# Antibody Fv against a YgiT-type zinc finger domain protein

Target, a YgiT-type zinc finger domain protein from the Terrabacteria group: MFRCQKCKKWLKNITTETDVVYDGTIYHATNVPAKICPECGKITIYEIIQERIVQYATQRNVKNIDYAECENEEASASQLIL

Starting Fv, numbered sequentially along its heavy (H:) and light (L:) chains: VH: EVQLVESGGGLVQPGGSLRLSCAASEFTISKYGMSWVRQAPGKGLEWVSVIWKDGSTNYADSVKGRFTISRDNSKNTLYLQMNSLRAEDTGVYYCARVLDNIFNYWGQGTLVTVSS VL: DIQMTQSPSSLSASVGDRVTITCQASQDISSALNWYQQKPGKAPKLLIFDAALLMTGVPSRFSASGSGTDFTFTISSLQPEDIATYYCHQNDSLPWTFGQGTRLEIK

Predicted structure:
């Protein structure tokens, strides 16, 4: 989460690539916000972000996304709310 | 879309009991942590209790021993059994889905009033 | 227990203003800080998690930053629909605790 479960050290923010499996489909995402333990190197990704990867990919009918680009597109669309 | 609907609130005398229900739709309750959060009239939010995916539970000190969180996975429903109610338990009780220890979906709440 | 202190408790601003709300934790919580919006008569809604990450569908006029003990929430150009009470929430450790809230009104 915010501390490594094993090392108890604060996690650092990084970006990474990851696969998310949902309903038997594998989705791949780049530029994904993640946490890394500076001691053991374990990478964790928020489940909220994993759900978003699937959402972004299915909305676009693709299996590969650039997460940061999807976030920017959503932010631009949100500015148009009347 | 994800929906959470609370029920079971009402007026109760001090020392009484109530059981709150939270019916979930569009997701499987057992795949998430589930929580109760309350709000006294005109006041802020206070976390009450959580039940985790594995069925383990945690409680705020103010309710420990009096409240029990539980779920029925076959009905996709979360419960809060509230015993030995006090005036300070008065408030709106929200059901919330927990993901990453964050409340990412909330119900609309059910009002509990503890008064003579 | 981790105490969360919000400032200010209430705020009045005009449409188009930049609004800033702060939240201070009683101990280091790294980025374990979230922001909720509660409109009158409604349930809270998660806007921002992990100190700075926007939930899907949240307008880009909302932003937040901070780490450790000091956190800031900003609305870059206030809109009428932003009338609400805003809460910070720490999820570093149980018991999870909220700030007392900041009630935002339009002048």

Every structure and outcome below was predicted by computation, and none was measured.

## CDR-H3 and the light-chain loops

Trial 1 combined H:Asp100His with L:Ser30Phe. Predicted affinity class against the starting design, the first incumbent: severely compromised. In CDR-H3, H:Asp100 had rested against target Tyr46 and Glu47 and hydrogen-bonded to the backbone of Glu47 and Ile48. In CDR-L1, L:Ser30 had touched target Trp10. The variant could not be placed reliably on the target, and the effects of the two larger side chains could not be separated.

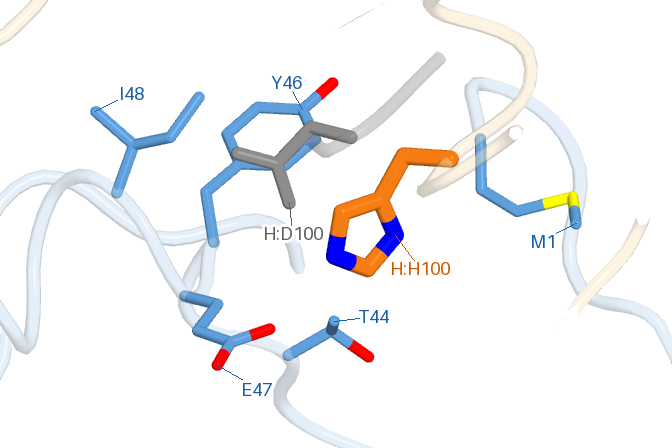
H:Asp100His beside target Tyr46, Glu47 and Ile48, with the old side chain in gray, the new one in orange and target residues in blue. Here and below, any dashes link polar atoms that lie close in one sampled model; a bond that most other predictions lack is treated as absent in the text.

In trial 2, the predicted binding outcome for L:Asp50Phe, compared with the incumbent, was a heavy loss. This CDR-L2 aspartate had formed a salt bridge with target Lys35, and had both contacted and hydrogen-bonded to target Tyr46. No dependable complex emerged with phenylalanine. Its ring can supply neither polar interaction, which probably outweighed any packing it offered.

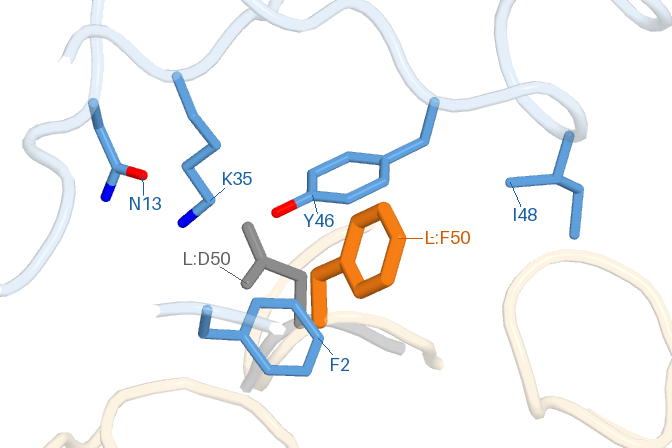
L:Asp50Phe among target Phe2, Asn13, Lys35, Tyr46 and Ile48.

The expected effect of H:Asp100Tyr, tried alone in trial 3, was much weaker binding. The position of the Fv became uncertain. A small carboxylate is well suited to accepting hydrogen bonds from backbone amides at the start of a helix, where target Glu47 and Ile48 lay, and a bulky phenol presumably could not take over that role.

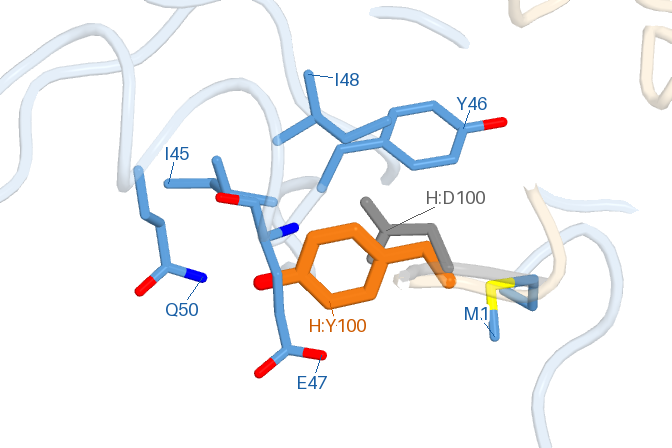
H:Asp100Tyr laid onto the earlier design's pose, near target Tyr46, Glu47, Ile48 and Gln50.

Trial 4 made H:Asp100Asn. Modelled affinity class: greatly compromised. Asparagine kept roughly the shape of aspartate and removed a negative charge close to target Glu47, yet it gave no trustworthy binding geometry. The carboxylate's hold on the backbone seems to have been worth more than relief from that repulsion.

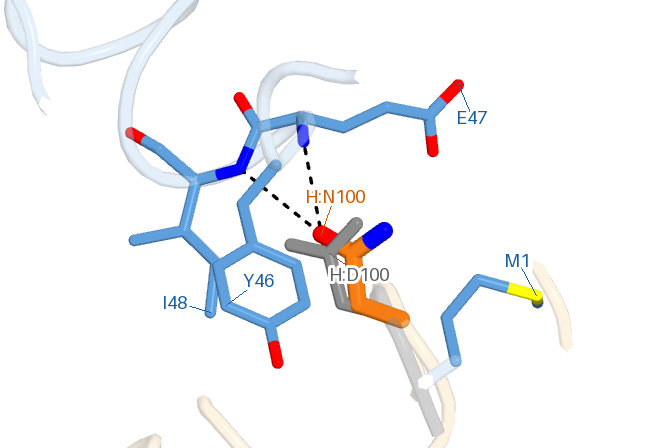
H:Asp100Asn with target Met1, Tyr46, Glu47 and Ile48.

## CDR-L2 and its surroundings

Trial 5 paired L:Asp28Asn with L:Thr56Arg, and the computed binding outcome relative to the incumbent was a gain. In CDR-L1, position L:28 lay against target Trp10 before and after. In CDR-L2, threonine had hydrogen-bonded to target Arg52. Arginine instead lay along target Arg52 and Tyr56, hydrogen-bonded to Gln55 and Gln59, and formed a salt bridge with Glu74. Elsewhere, H:Leu99 lost contact with target Glu51.

Arginine's reach and its several hydrogen-bond donors offered a plausible explanation, although neither mutation was tested alone. Both were carried forward in the new incumbent.

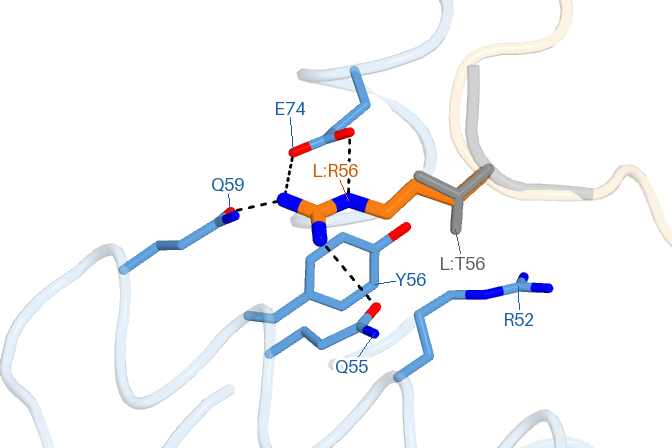
L:Thr56Arg among target Arg52, Gln55, Tyr56, Gln59 and Glu74.

In trial 6, L:Asp50Glu together with L:Arg56Asn was predicted to make binding far weaker. The model could not settle on a complex. Glutamate kept the charge that had paired with target Lys35, but its extra methylene may have misplaced the carboxylate. Asparagine was neutral and probably too short to span arginine's partners on the target helices. Either mutation, or both, could have been responsible.

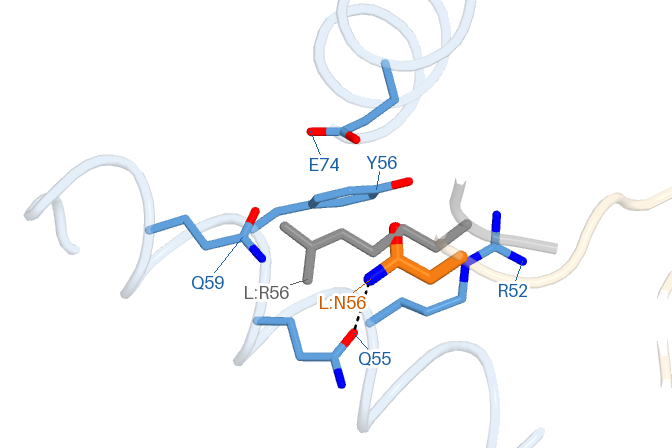
L:Arg56Asn with target Arg52, Gln55, Tyr56, Gln59 and Glu74.

Trial 7 introduced H:Arg97His and L:Ser31Asn. Predicted affinity class: badly compromised. H:Arg97 in CDR-H3 had made a salt bridge with target Glu51, and L:Ser31 in CDR-L1 had hydrogen-bonded to target Lys35. The new arrangement was too uncertain to read contacts from. Histidine, shorter and mostly uncharged, would be a poor partner for the glutamate, while asparagine might have crowded the lysine. The trial did not distinguish these possibilities.

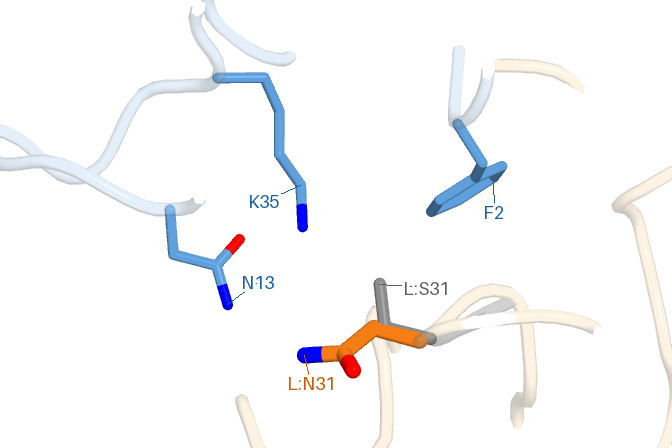
L:Ser31Asn near target Phe2, Asn13 and Lys35.

For L:Met55Tyr in trial 8, the modelled binding outcome against the incumbent was a wash. Both side chains at this CDR-L2 position rested on target Ile48. The backbone of L:Gly57 gained a hydrogen bond to target Glu74, and that of L:Ser60 gained one to the backbone of target Ala75. Meanwhile, L:Arg56 lost its polar links to target Gln55, Gln59 and Glu74. These changes may have cancelled out, and methionine was kept.

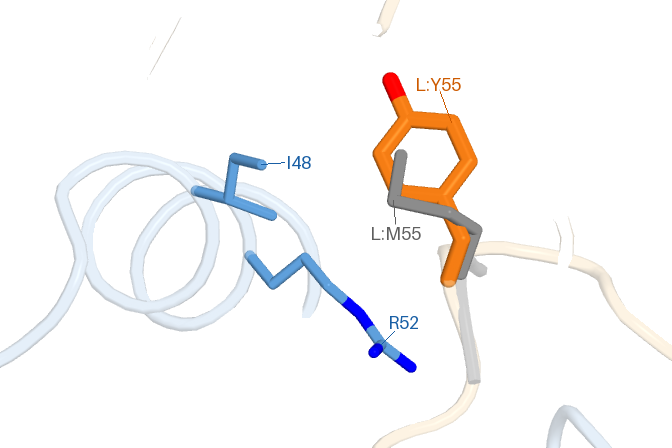
L:Met55Tyr beside target Ile48 and Arg52.

The expected effect of L:Leu54Pro in trial 9 was stronger binding. This CDR-L2 residue hydrogen-bonded to target Arg52 through its backbone, and proline preserved that bond. The backbone of L:Gly57 picked up a hydrogen bond to target Ser78, while L:Asn28 lost contact with target Trp10. Because proline restricts backbone motion, it may have steadied the loop in a shape that suited the target. The variant became the incumbent.

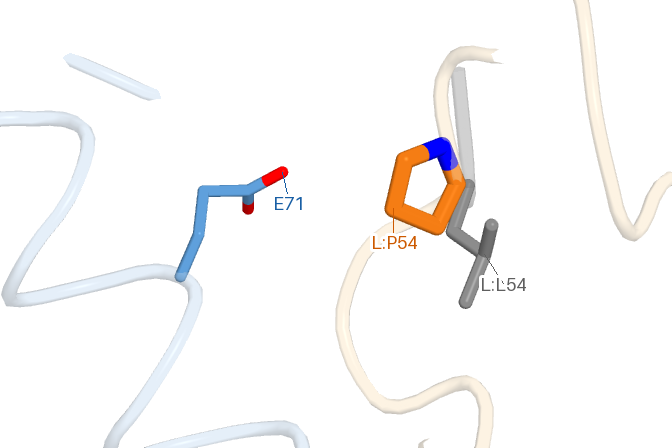
L:Leu54Pro shown with target Glu71.

Trial 10 combined L:Phe49Asp with L:Arg56Lys. Computed affinity class: severely compromised. The framework phenylalanine had nestled against target Tyr46, Ile48 and Ile49, a hydrophobic patch where a carboxylate would be costly to bury. Lysine retained the positive charge at L:56 but lacked arginine's broad, flat hydrogen-bonding group. With no credible placement of the variant, this trial alone could not apportion the loss.

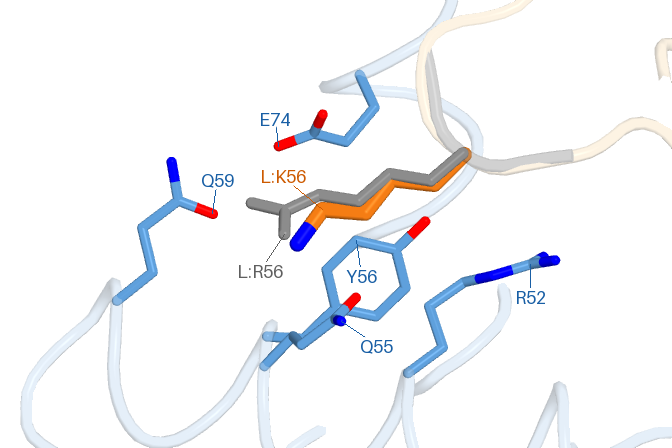
L:Arg56Lys laid onto the earlier design's pose, among target Arg52, Gln55, Tyr56, Gln59 and Glu74.

## Around target Tyr46

In trial 11, the predicted binding outcome for H:Asp100Gly was a large loss relative to the incumbent. Glycine only grazed target Tyr46, and the hydrogen bonds to the backbone of target Glu47 and Ile48 were gone. New contacts from L:Lys39 and L:Lys45 to target Leu82 did not compensate. Since removing the side chain also failed, as had enlarging or neutralising it, the site appeared to need aspartate's particular combination of size and charge.

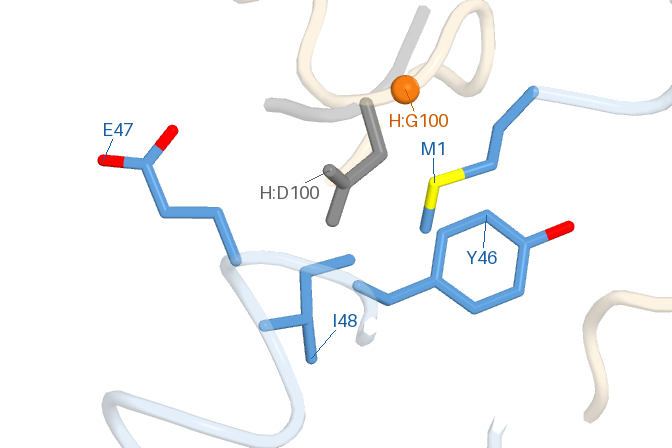
H:Asp100Gly near target Met1, Tyr46, Glu47 and Ile48.

Trial 12 tested L:Phe49Asp by itself, and its modelled effect was far weaker binding. The Fv again had no reliable position on the target. Trading an aromatic ring for a charge beside target Tyr46, Ile48 and Ile49 probably removed important hydrophobic packing. This mutation was enough to produce a loss like that of trial 10, so the effect of L:Arg56Lys remained unknown.

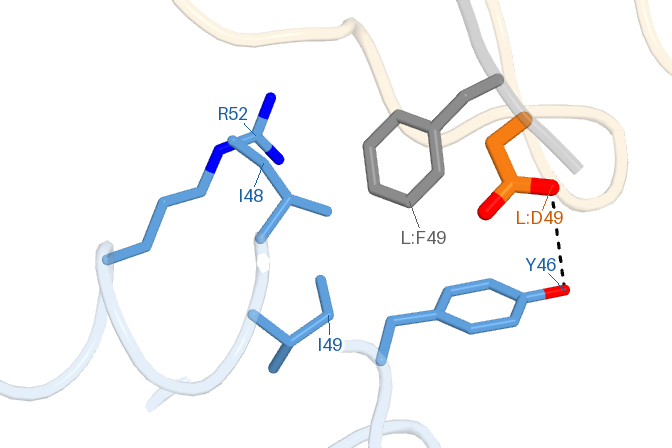
L:Phe49Asp beside target Tyr46, Ile48, Ile49 and Arg52.

Trial 13 made L:Asn91Tyr in CDR-L3. Predicted affinity class: essentially unaltered. Tyrosine kept the contact with target Phe2 and added a hydrogen bond to target Tyr46, which also gained a contact with H:Ile102. There was apparently room for the ring, but the contacts did not explain why these additions brought no benefit. Asparagine stayed in the incumbent.

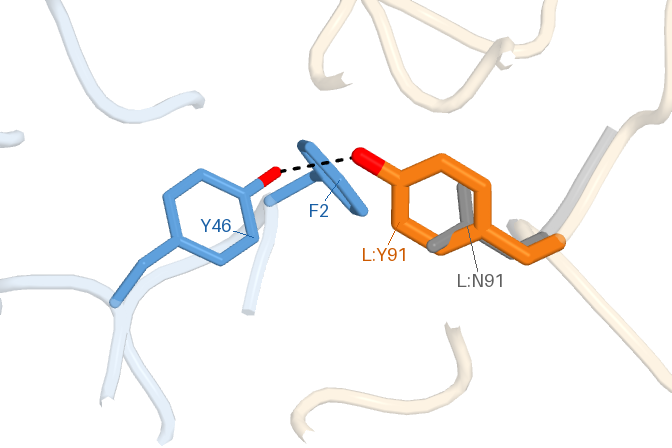
L:Asn91Tyr with target Phe2 and Tyr46.

The computed binding outcome for L:Asp50Thr in trial 14, set against the incumbent, was a steep loss. No convincing complex was obtained. Threonine is small and polar, but it cannot form a salt bridge with target Lys35 and may not have reached target Tyr46. Together with the phenylalanine result and, less directly, the glutamate double mutant, this suggested that both charge and geometry mattered at L:50.

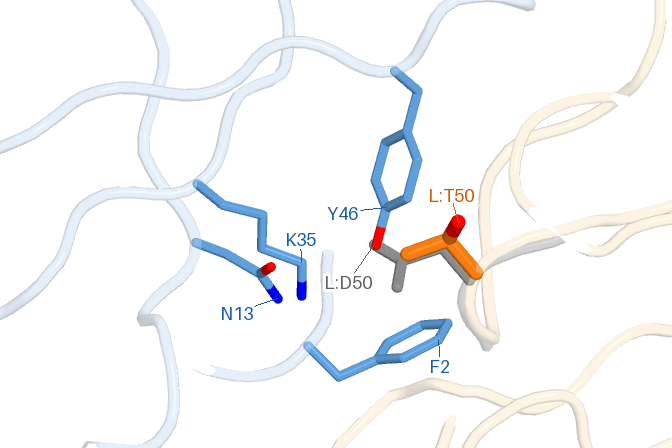
L:Asp50Thr among target Phe2, Asn13, Lys35 and Tyr46.

## CDR-L2 and CDR-L3

In trial 15, L:Pro54Gln with L:Asn91Ile was predicted to weaken binding greatly. Little changed locally: L:Gln54 kept the backbone hydrogen bond to target Arg52, and L:Ile91 still touched target Phe2. The losses appeared in the heavy chain. Target Glu51 lost its hydrogen bond with H:Tyr32 and its salt bridge with H:Arg97, and H:Asp100 lost its bond to the backbone of target Ile48, although H:Ile102 gained contact with target Tyr46. A looser CDR-L2 or the branched isoleucine may have shifted the Fv on the target, but neither mutation was isolated.

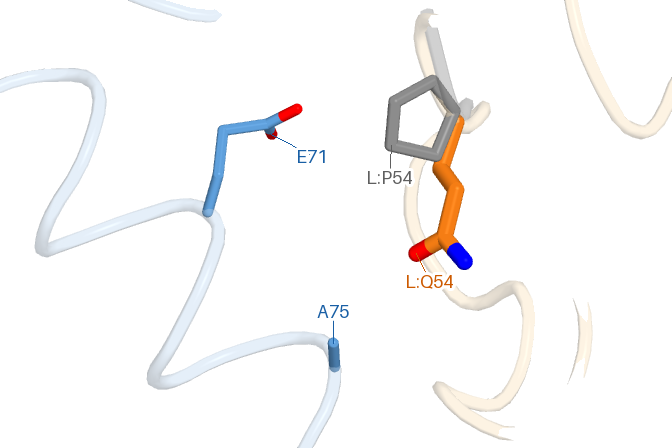
L:Pro54Gln near target Glu71 and Ala75.

Trial 16 made L:Asp92Leu in CDR-L3. Predicted affinity class: greatly improved. The aspartate had formed a salt bridge with target Arg3 in the starting design, but in the incumbent it merely brushed target Phe2 and Trp10. Leucine packed against both rings. The gain probably came from covering an aromatic patch with a nonpolar side chain while removing a charge that no longer had a partner. The mutation was retained.

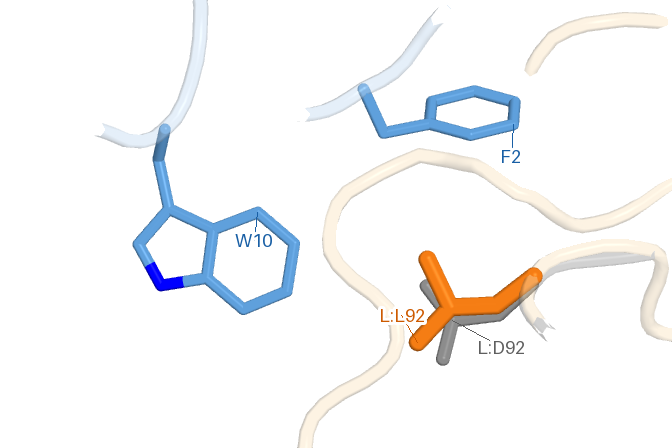
L:Asp92Leu beside target Phe2 and Trp10.

## The whole interface

The best design overall came from trial 16 and carried L:Asp28Asn, L:Leu54Pro, L:Thr56Arg and L:Asp92Leu, with the heavy chain unchanged. Its interface was modelled with confidence, and it was predicted to bind far better than the starting Fv.

Final sequence: VH: EVQLVESGGGLVQPGGSLRLSCAASEFTISKYGMSWVRQAPGKGLEWVSVIWKDGSTNYADSVKGRFTISRDNSKNTLYLQMNSLRAEDTGVYYCARVLDNIFNYWGQGTLVTVSS VL: DIQMTQSPSSLSASVGDRVTITCQASQNISSALNWYQQKPGKAPKLLIFDAALPMRGVPSRFSASGSGTDFTFTISSLQPEDIATYYCHQNLSLPWTFGQGTRLEIK

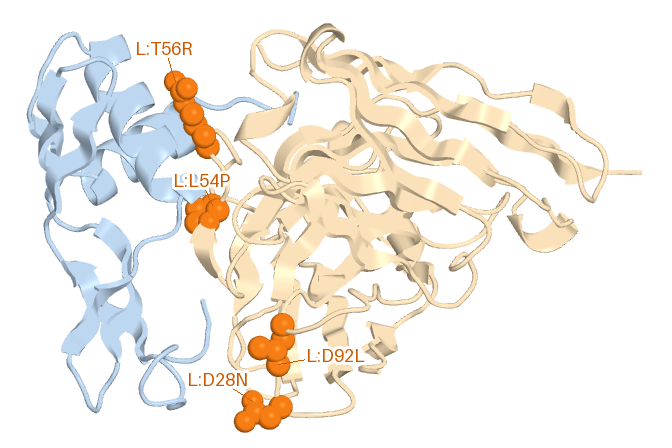
The whole final complex, with the target in pale blue, the Fv in pale orange and the side chains that differ from the start as orange spheres.

The predictions favored a core of two aspartates and an aromatic ring: H:Asp100 at the backbone of target Glu47 and Ile48, L:Asp50 at target Lys35 and Tyr46, and L:Phe49 on target Tyr46, Ile48 and Ile49. They also supported keeping H:Arg97 opposite target Glu51, though that evidence came only from double mutants.

Around this core, they favored a hydrophobic side chain such as leucine at L:92 for target Phe2 and Trp10, and proline at L:54. A long, basic arginine at L:56 appeared to suit the target's helices, although it arrived together with L:Asn28. Tyrosine at L:55 or L:91 was tolerated without benefit.

The predictions argued against replacing either core aspartate, even where a nearby like charge made H:Asp100 look unfavorable, and against placing an acidic side chain on either of the target's hydrophobic patches.